# Swaps in a minibinder against an arabinanase C-terminal domain-containing protein

The target is an extracellular endo-alpha-(1->5)-L-arabinanase C-terminal domain-containing protein from Bacteroidia.

Target sequence: MKKLLLFMMLAFMATTISYANNASSHDDVLGEWKFESPNAPYGYNSGAIIIKEKDGALAGEIKFSDGTKVELKDILLEEGVLKFGINVEYNYVLVKATIEGNMMKGTANSPDGKLPFEAKKVEKQ

Starting minibinder: NNEEEDEKEYKELIKEYDEVWDAIDNSEDGLTPEPQRKYEEVMEKLREFRKRRKKEKKEKKEQQ

Every structure and outcome here came from a computer prediction of the interface, not from measurements at the bench.

## L46->N

Swapping L46->N in the binder's second helix decreased predicted affinity. Neither side chain held a steady contact with the target, yet the pose shifted and the binder's D18 lost its salt bridge to target K83. Asparagine is polar and a poor helix former, so it may have unsettled the binder's own fold.

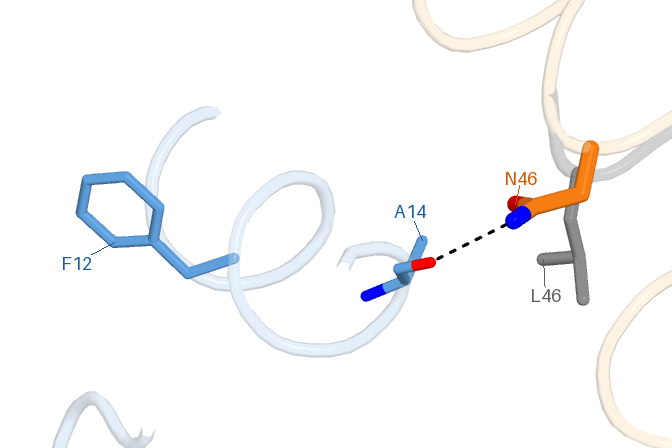
L46->N near target F12 and A14, with the old side chain gray, the new one orange and target residues blue. Throughout, dashed lines are the polar contacts of just the one model drawn; some don't hold up in repeat predictions, and the text doesn't count them.

## L31->V

Predicted affinity decreased with L31->V, in the loop between the binder's helices. Leucine lay against target Y92, L94 and S110, with a backbone-to-backbone hydrogen bond to S110. Valine kept that bond and the L94 contact but traded Y92 for N109 as the binder moved. Although the binder's Y10 gained a hydrogen bond to target E78, the shorter, beta-branched side chain probably fitted this patch less well.

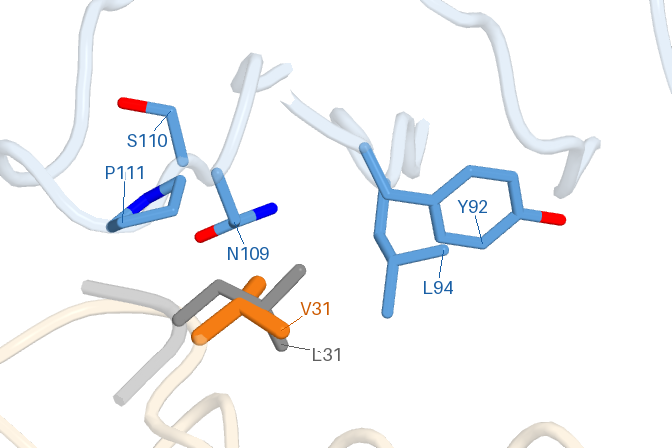
L31->V with target Y92, L94, N109, S110 and P111.

## R47->Y

R47->Y, in the second helix, lowered predicted affinity. The arginine had formed a salt bridge with D74 in a target loop, whereas tyrosine found no lasting partner and the pose changed. Losing the positive charge opposite that carboxylate was the likely cost.

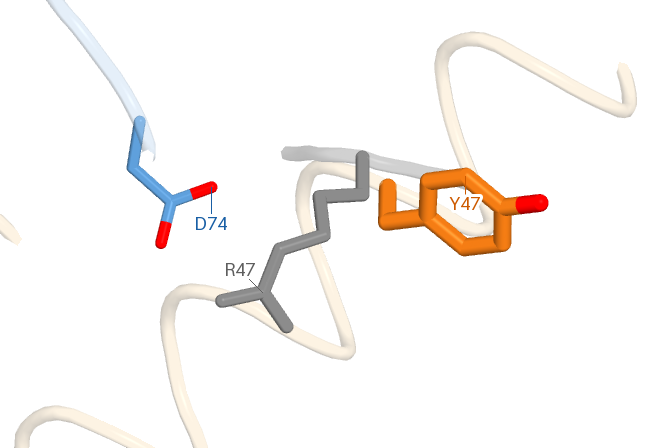
R47->Y with target D74.

## R50->E

With R50->E, also in the second helix, predicted affinity stayed about the same. Arginine had no steady contact in the starting design, and in a shifted pose the glutamate rested against F12, near the target's N-terminus. The new contact brought no evident benefit, and the swap was not kept.

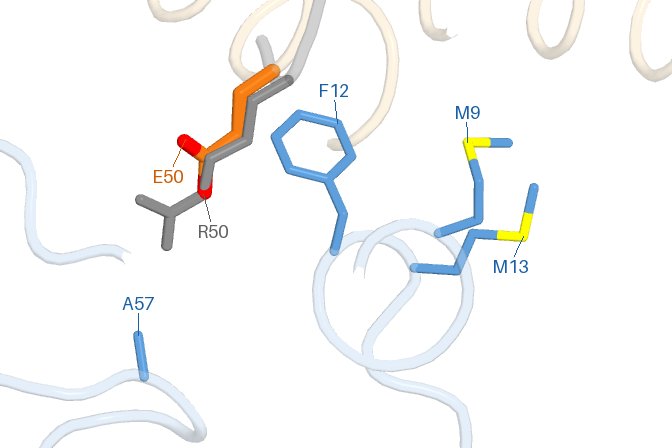
R50->E with target M9, F12, M13 and A57.

## E7->D

E7->D, early in the first helix, left predicted affinity essentially unchanged. The swap shortened the side chain while preserving its charge, and neither version engaged the target consistently. A hydrogen bond appeared between the binder's Y10 and target E78, but the starting design remained the running best.

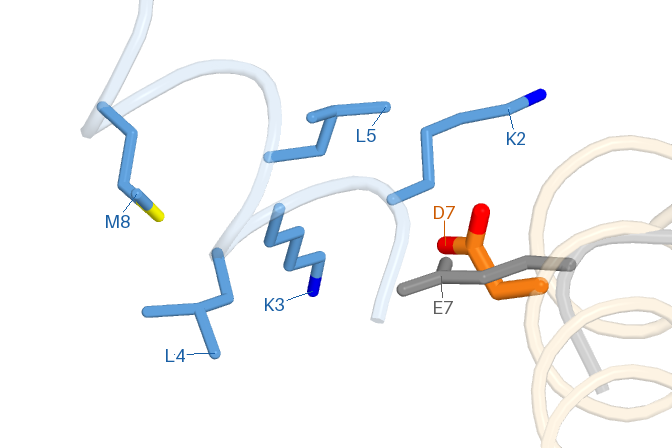
E7->D with target K2, K3, L4, L5 and M8.

## D25->R

A large decrease in predicted affinity followed D25->R in the first helix. The aspartate had been paired with K96 on a target strand, and the variant could not be placed on the target with confidence. Arginine presumably replaced that salt bridge with repulsion, in a region that also carries target K114.

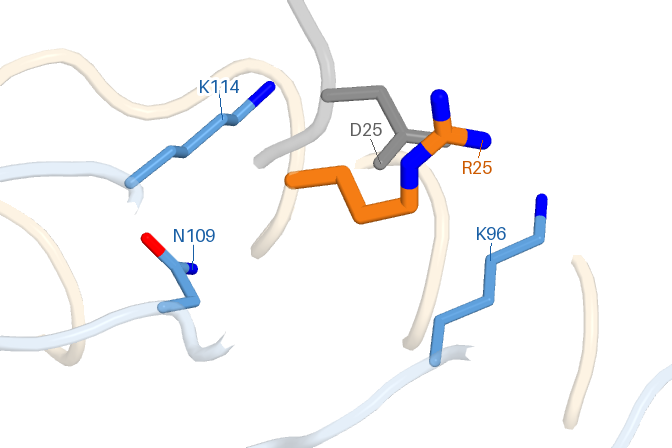
D25->R with target K96, N109 and K114.

## I24->S

I24->S, in the first helix, sharply decreased predicted affinity. Isoleucine had leaned on target N109 while its backbone hydrogen-bonded to K114, and with serine no reliable binding mode emerged. Serine has the same backbone groups, so the isoleucine side chain may have been needed to seat them.

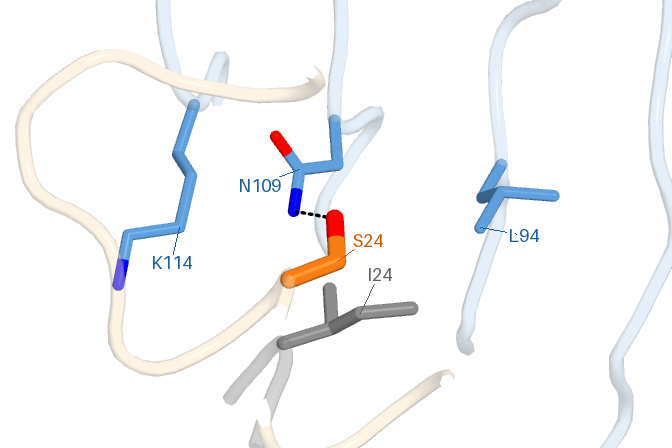
I24->S with target L94, N109 and K114.

## G30->N/F49->L

The pair G30->N/F49->L decreased predicted affinity greatly and left the binder's placement uncertain. G30, in the binder's loop, had only grazed target S110, G113 and K114, and F49, in the second helix, had no steady target contact. Asparagine could have crowded the loop, or leucine could have altered the packing of the helices, but neither swap was tried alone.

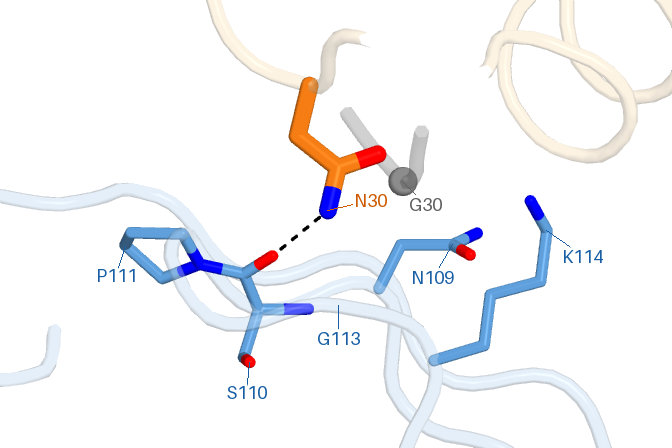
G30->N with target N109, S110, P111, G113 and K114.

## Y39->T

Predicted affinity fell when Y39->T was made in the second helix. The tyrosine ring had covered target Y92 and L94, while threonine reached only L94. The pose shifted, adding hydrogen bonds from the binder's S27 backbone to target K114 and from its R50 to the backbone of target I75. These apparently did not compensate for replacing a ring with a small, beta-branched side chain.

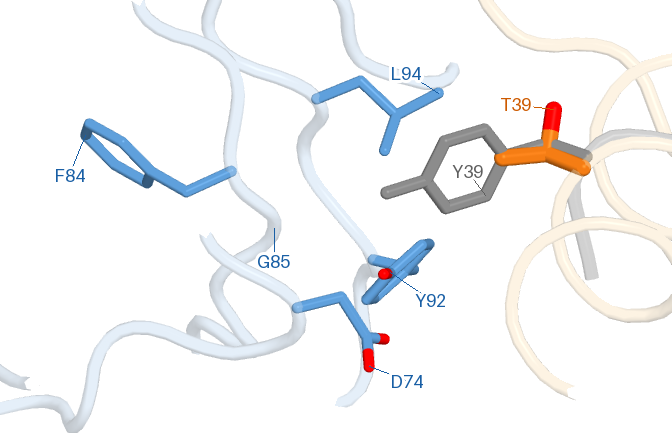
Y39->T with target D74, F84, G85, Y92 and L94.

## K11->P/F49->W

K11->P/F49->W increased predicted affinity, and this variant became the running best. Position 11 lies in the first helix and position 49 in the second, and neither made steady target contact before or after, so direct contacts did not explain the gain. The pose did shift, perhaps because proline reshaped the first helix or tryptophan changed how the helices sat together. Neither swap could be credited individually.

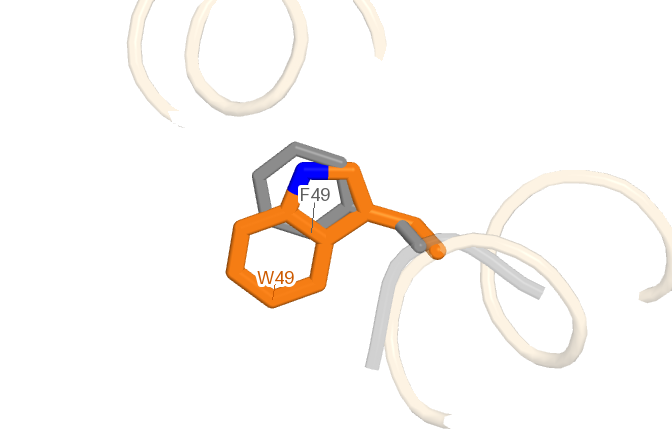
F49->W, with the old binder laid onto the new pose and no target residue close enough to be drawn.

## Y39->H

Added to that background, Y39->H brought a further increase in predicted affinity and was carried forward. Histidine kept the contact with target L94 and gave up Y92. Elsewhere, the binder's Y10 hydrogen-bonded to target E78, I14 met target L76, and L31 reached target P111, while the binder's D18 was no longer close to the like charge of E78.

Threonine had also lost Y92, with the opposite result, so that contact alone could not account for both outcomes. A compact ring may have covered L94 better than threonine while letting the binder settle more closely than tyrosine did, although threonine was tested on a different background.

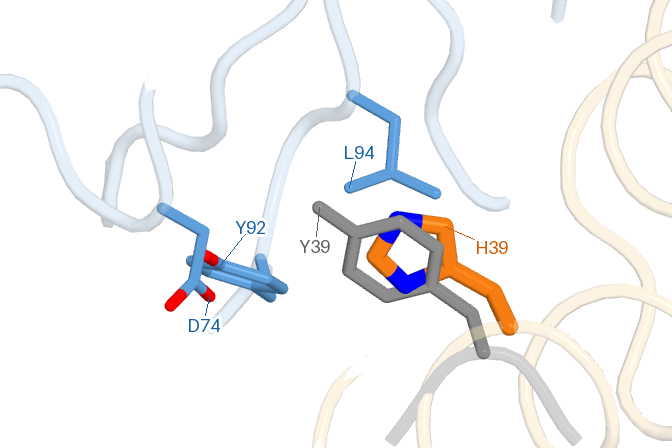
Y39->H with target D74, Y92 and L94.

## W21->Y

W21->Y, in the first helix, caused a steep decrease in predicted affinity. Tryptophan had spread across target K83, L94, V95 and K96, whereas tyrosine retained only L94 and K96, adding a hydrogen bond to the K96 backbone. The binder's I14 left target L76, and its I24 lost the backbone bond to target K114. Its D25 gained polar contacts with target N109 and K114, including a salt bridge, but these seemed a poor substitute for the indole's broad coverage of the strands.

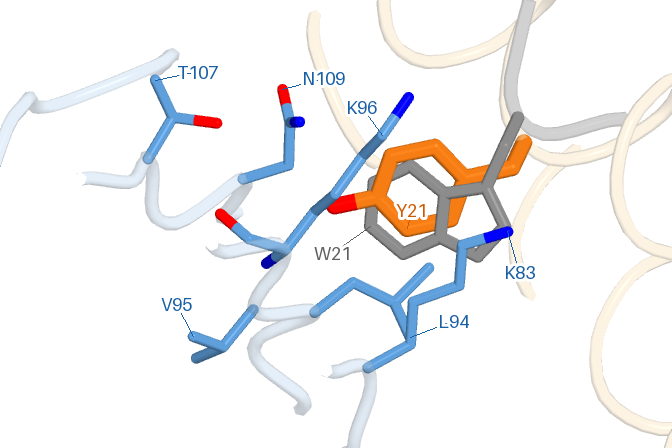
W21->Y with target K83, L94, V95, K96, T107 and N109.

## M43->S

Predicted affinity dropped far below the running best with M43->S in the second helix. Methionine had rested against target D74, which serine scarcely reached. The binder's Y17 also lost target K83, and its D18 again came close to target E78, though its D25 gained a backbone bond to target K114. The long, flexible methionine may have served as a prop that kept both helices well positioned.

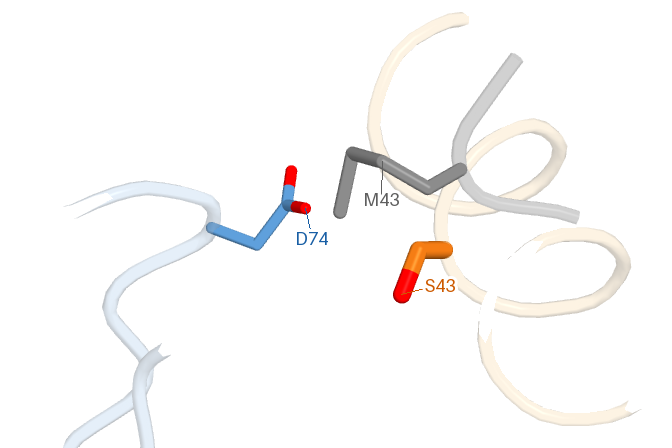
M43->S with target D74.

## Y17->F

Y17->F removed just a hydroxyl from the first helix, yet predicted affinity decreased substantially. Both rings lay against target L76 and K83. The backbone bond to target K114 passed from the binder's I24 to D25, and its L31 and Q36 picked up target Y92. The hydroxyl had no identified hydrogen bond to the target, so the contacts left the size of this loss unexplained.

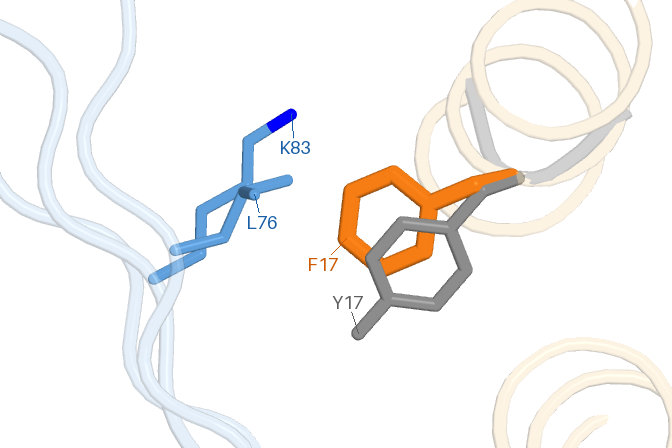
Y17->F with target L76 and K83, the old binder laid onto the new pose.

## I24->L

The conservative swap I24->L produced a large decrease in predicted affinity. As with serine, no trustworthy pose was found in place of the one in which isoleucine met target N109 and K114. Leucine matches isoleucine in size and hydrophobicity, so the two results together suggested that this position depends on isoleucine's particular branched shape.

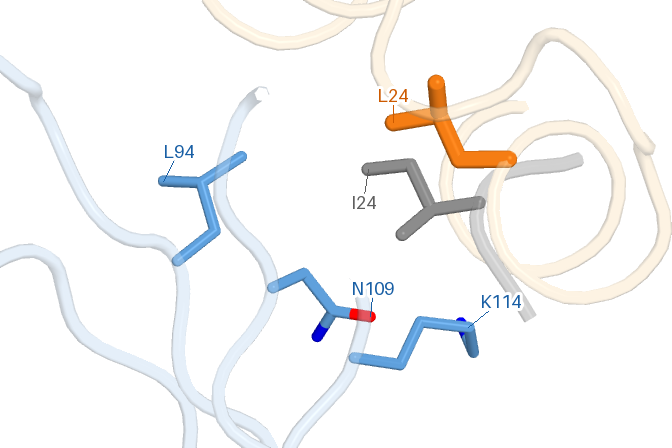
I24->L with target L94, N109 and K114, the variant laid onto the earlier design's pose.

## L31->P

L31->P in the binder's loop cut predicted affinity heavily. In the running best, leucine touched target L94, S110 and P111 and shared a backbone hydrogen bond with S110. Proline, which has no amide hydrogen to donate, lost that bond along with L94 and P111, and touched only N109 and S110. A new bond from the binder's Q36 to the backbone of target Y92 did not rescue it. Since valine kept the S110 bond and cost less, albeit on the starting background, both backbone and side chain probably mattered.

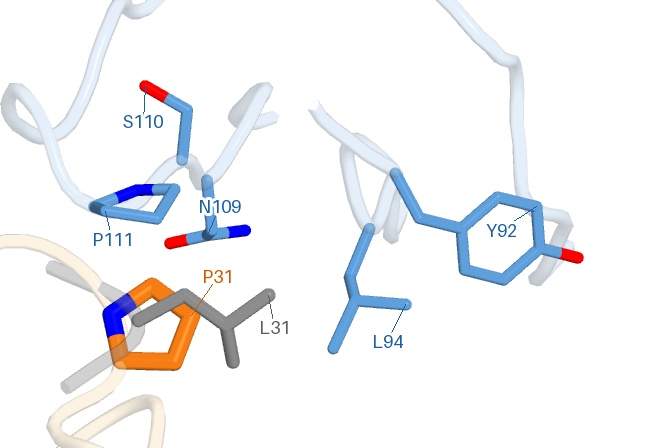
L31->P with target Y92, L94, N109, S110 and P111.

## The overall best design

The best design carried K11->P/Y39->H/F49->W. Its predicted affinity was far higher than that of the start, and its interface was modelled with confidence.

Final minibinder: NNEEEDEKEYPELIKEYDEVWDAIDNSEDGLTPEPQRKHEEVMEKLREWRKRRKKEKKEKKEQQ

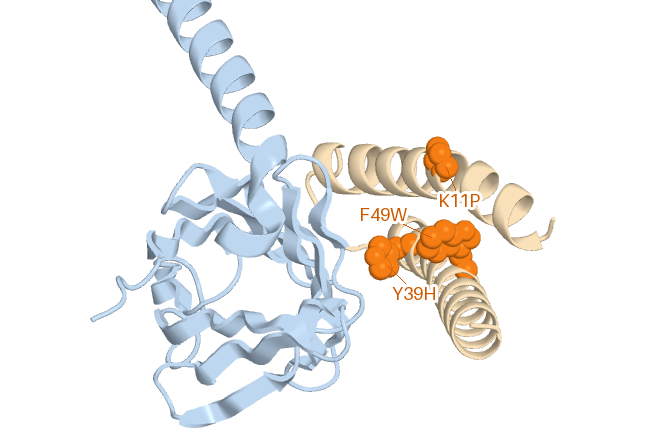
The final complex, with the target pale blue, the binder pale orange and the side chains that differ from the start as orange spheres.

## What this target wants from a binder

The predictions favored a first helix laid across the target's strands, with tryptophan at binder position 21 covering target K83, L94, V95 and K96, tyrosine at 17 against target L76 and K83, and isoleucine at 24 beside target N109 and K114. In the loop they favored leucine at 31, with its backbone free to bond to target S110. In the second helix they preferred histidine at 39 over target L94 and a long side chain, methionine, at 43 against target D74.

The favored charges complemented the target's: binder D25 opposite K96 and binder R47 opposite D74. The final model also paired binder D18 with K83, Y10 with E78, I14 with L76 and R50 with the I75 backbone, though none of these contacts was shown to be essential. Away from direct contact, the predictions favored leucine over asparagine at 46, and P11 and W49 as a pair.

They argued against a positive charge at 25, loss of the charge at 47, small polar side chains at 24, 39 or 43, and valine or proline at 31. Even close substitutes at 17, 21 and 24 were predicted to be costly, and extra hydrogen bonds elsewhere did not make up for a poorer fit at the main contacts.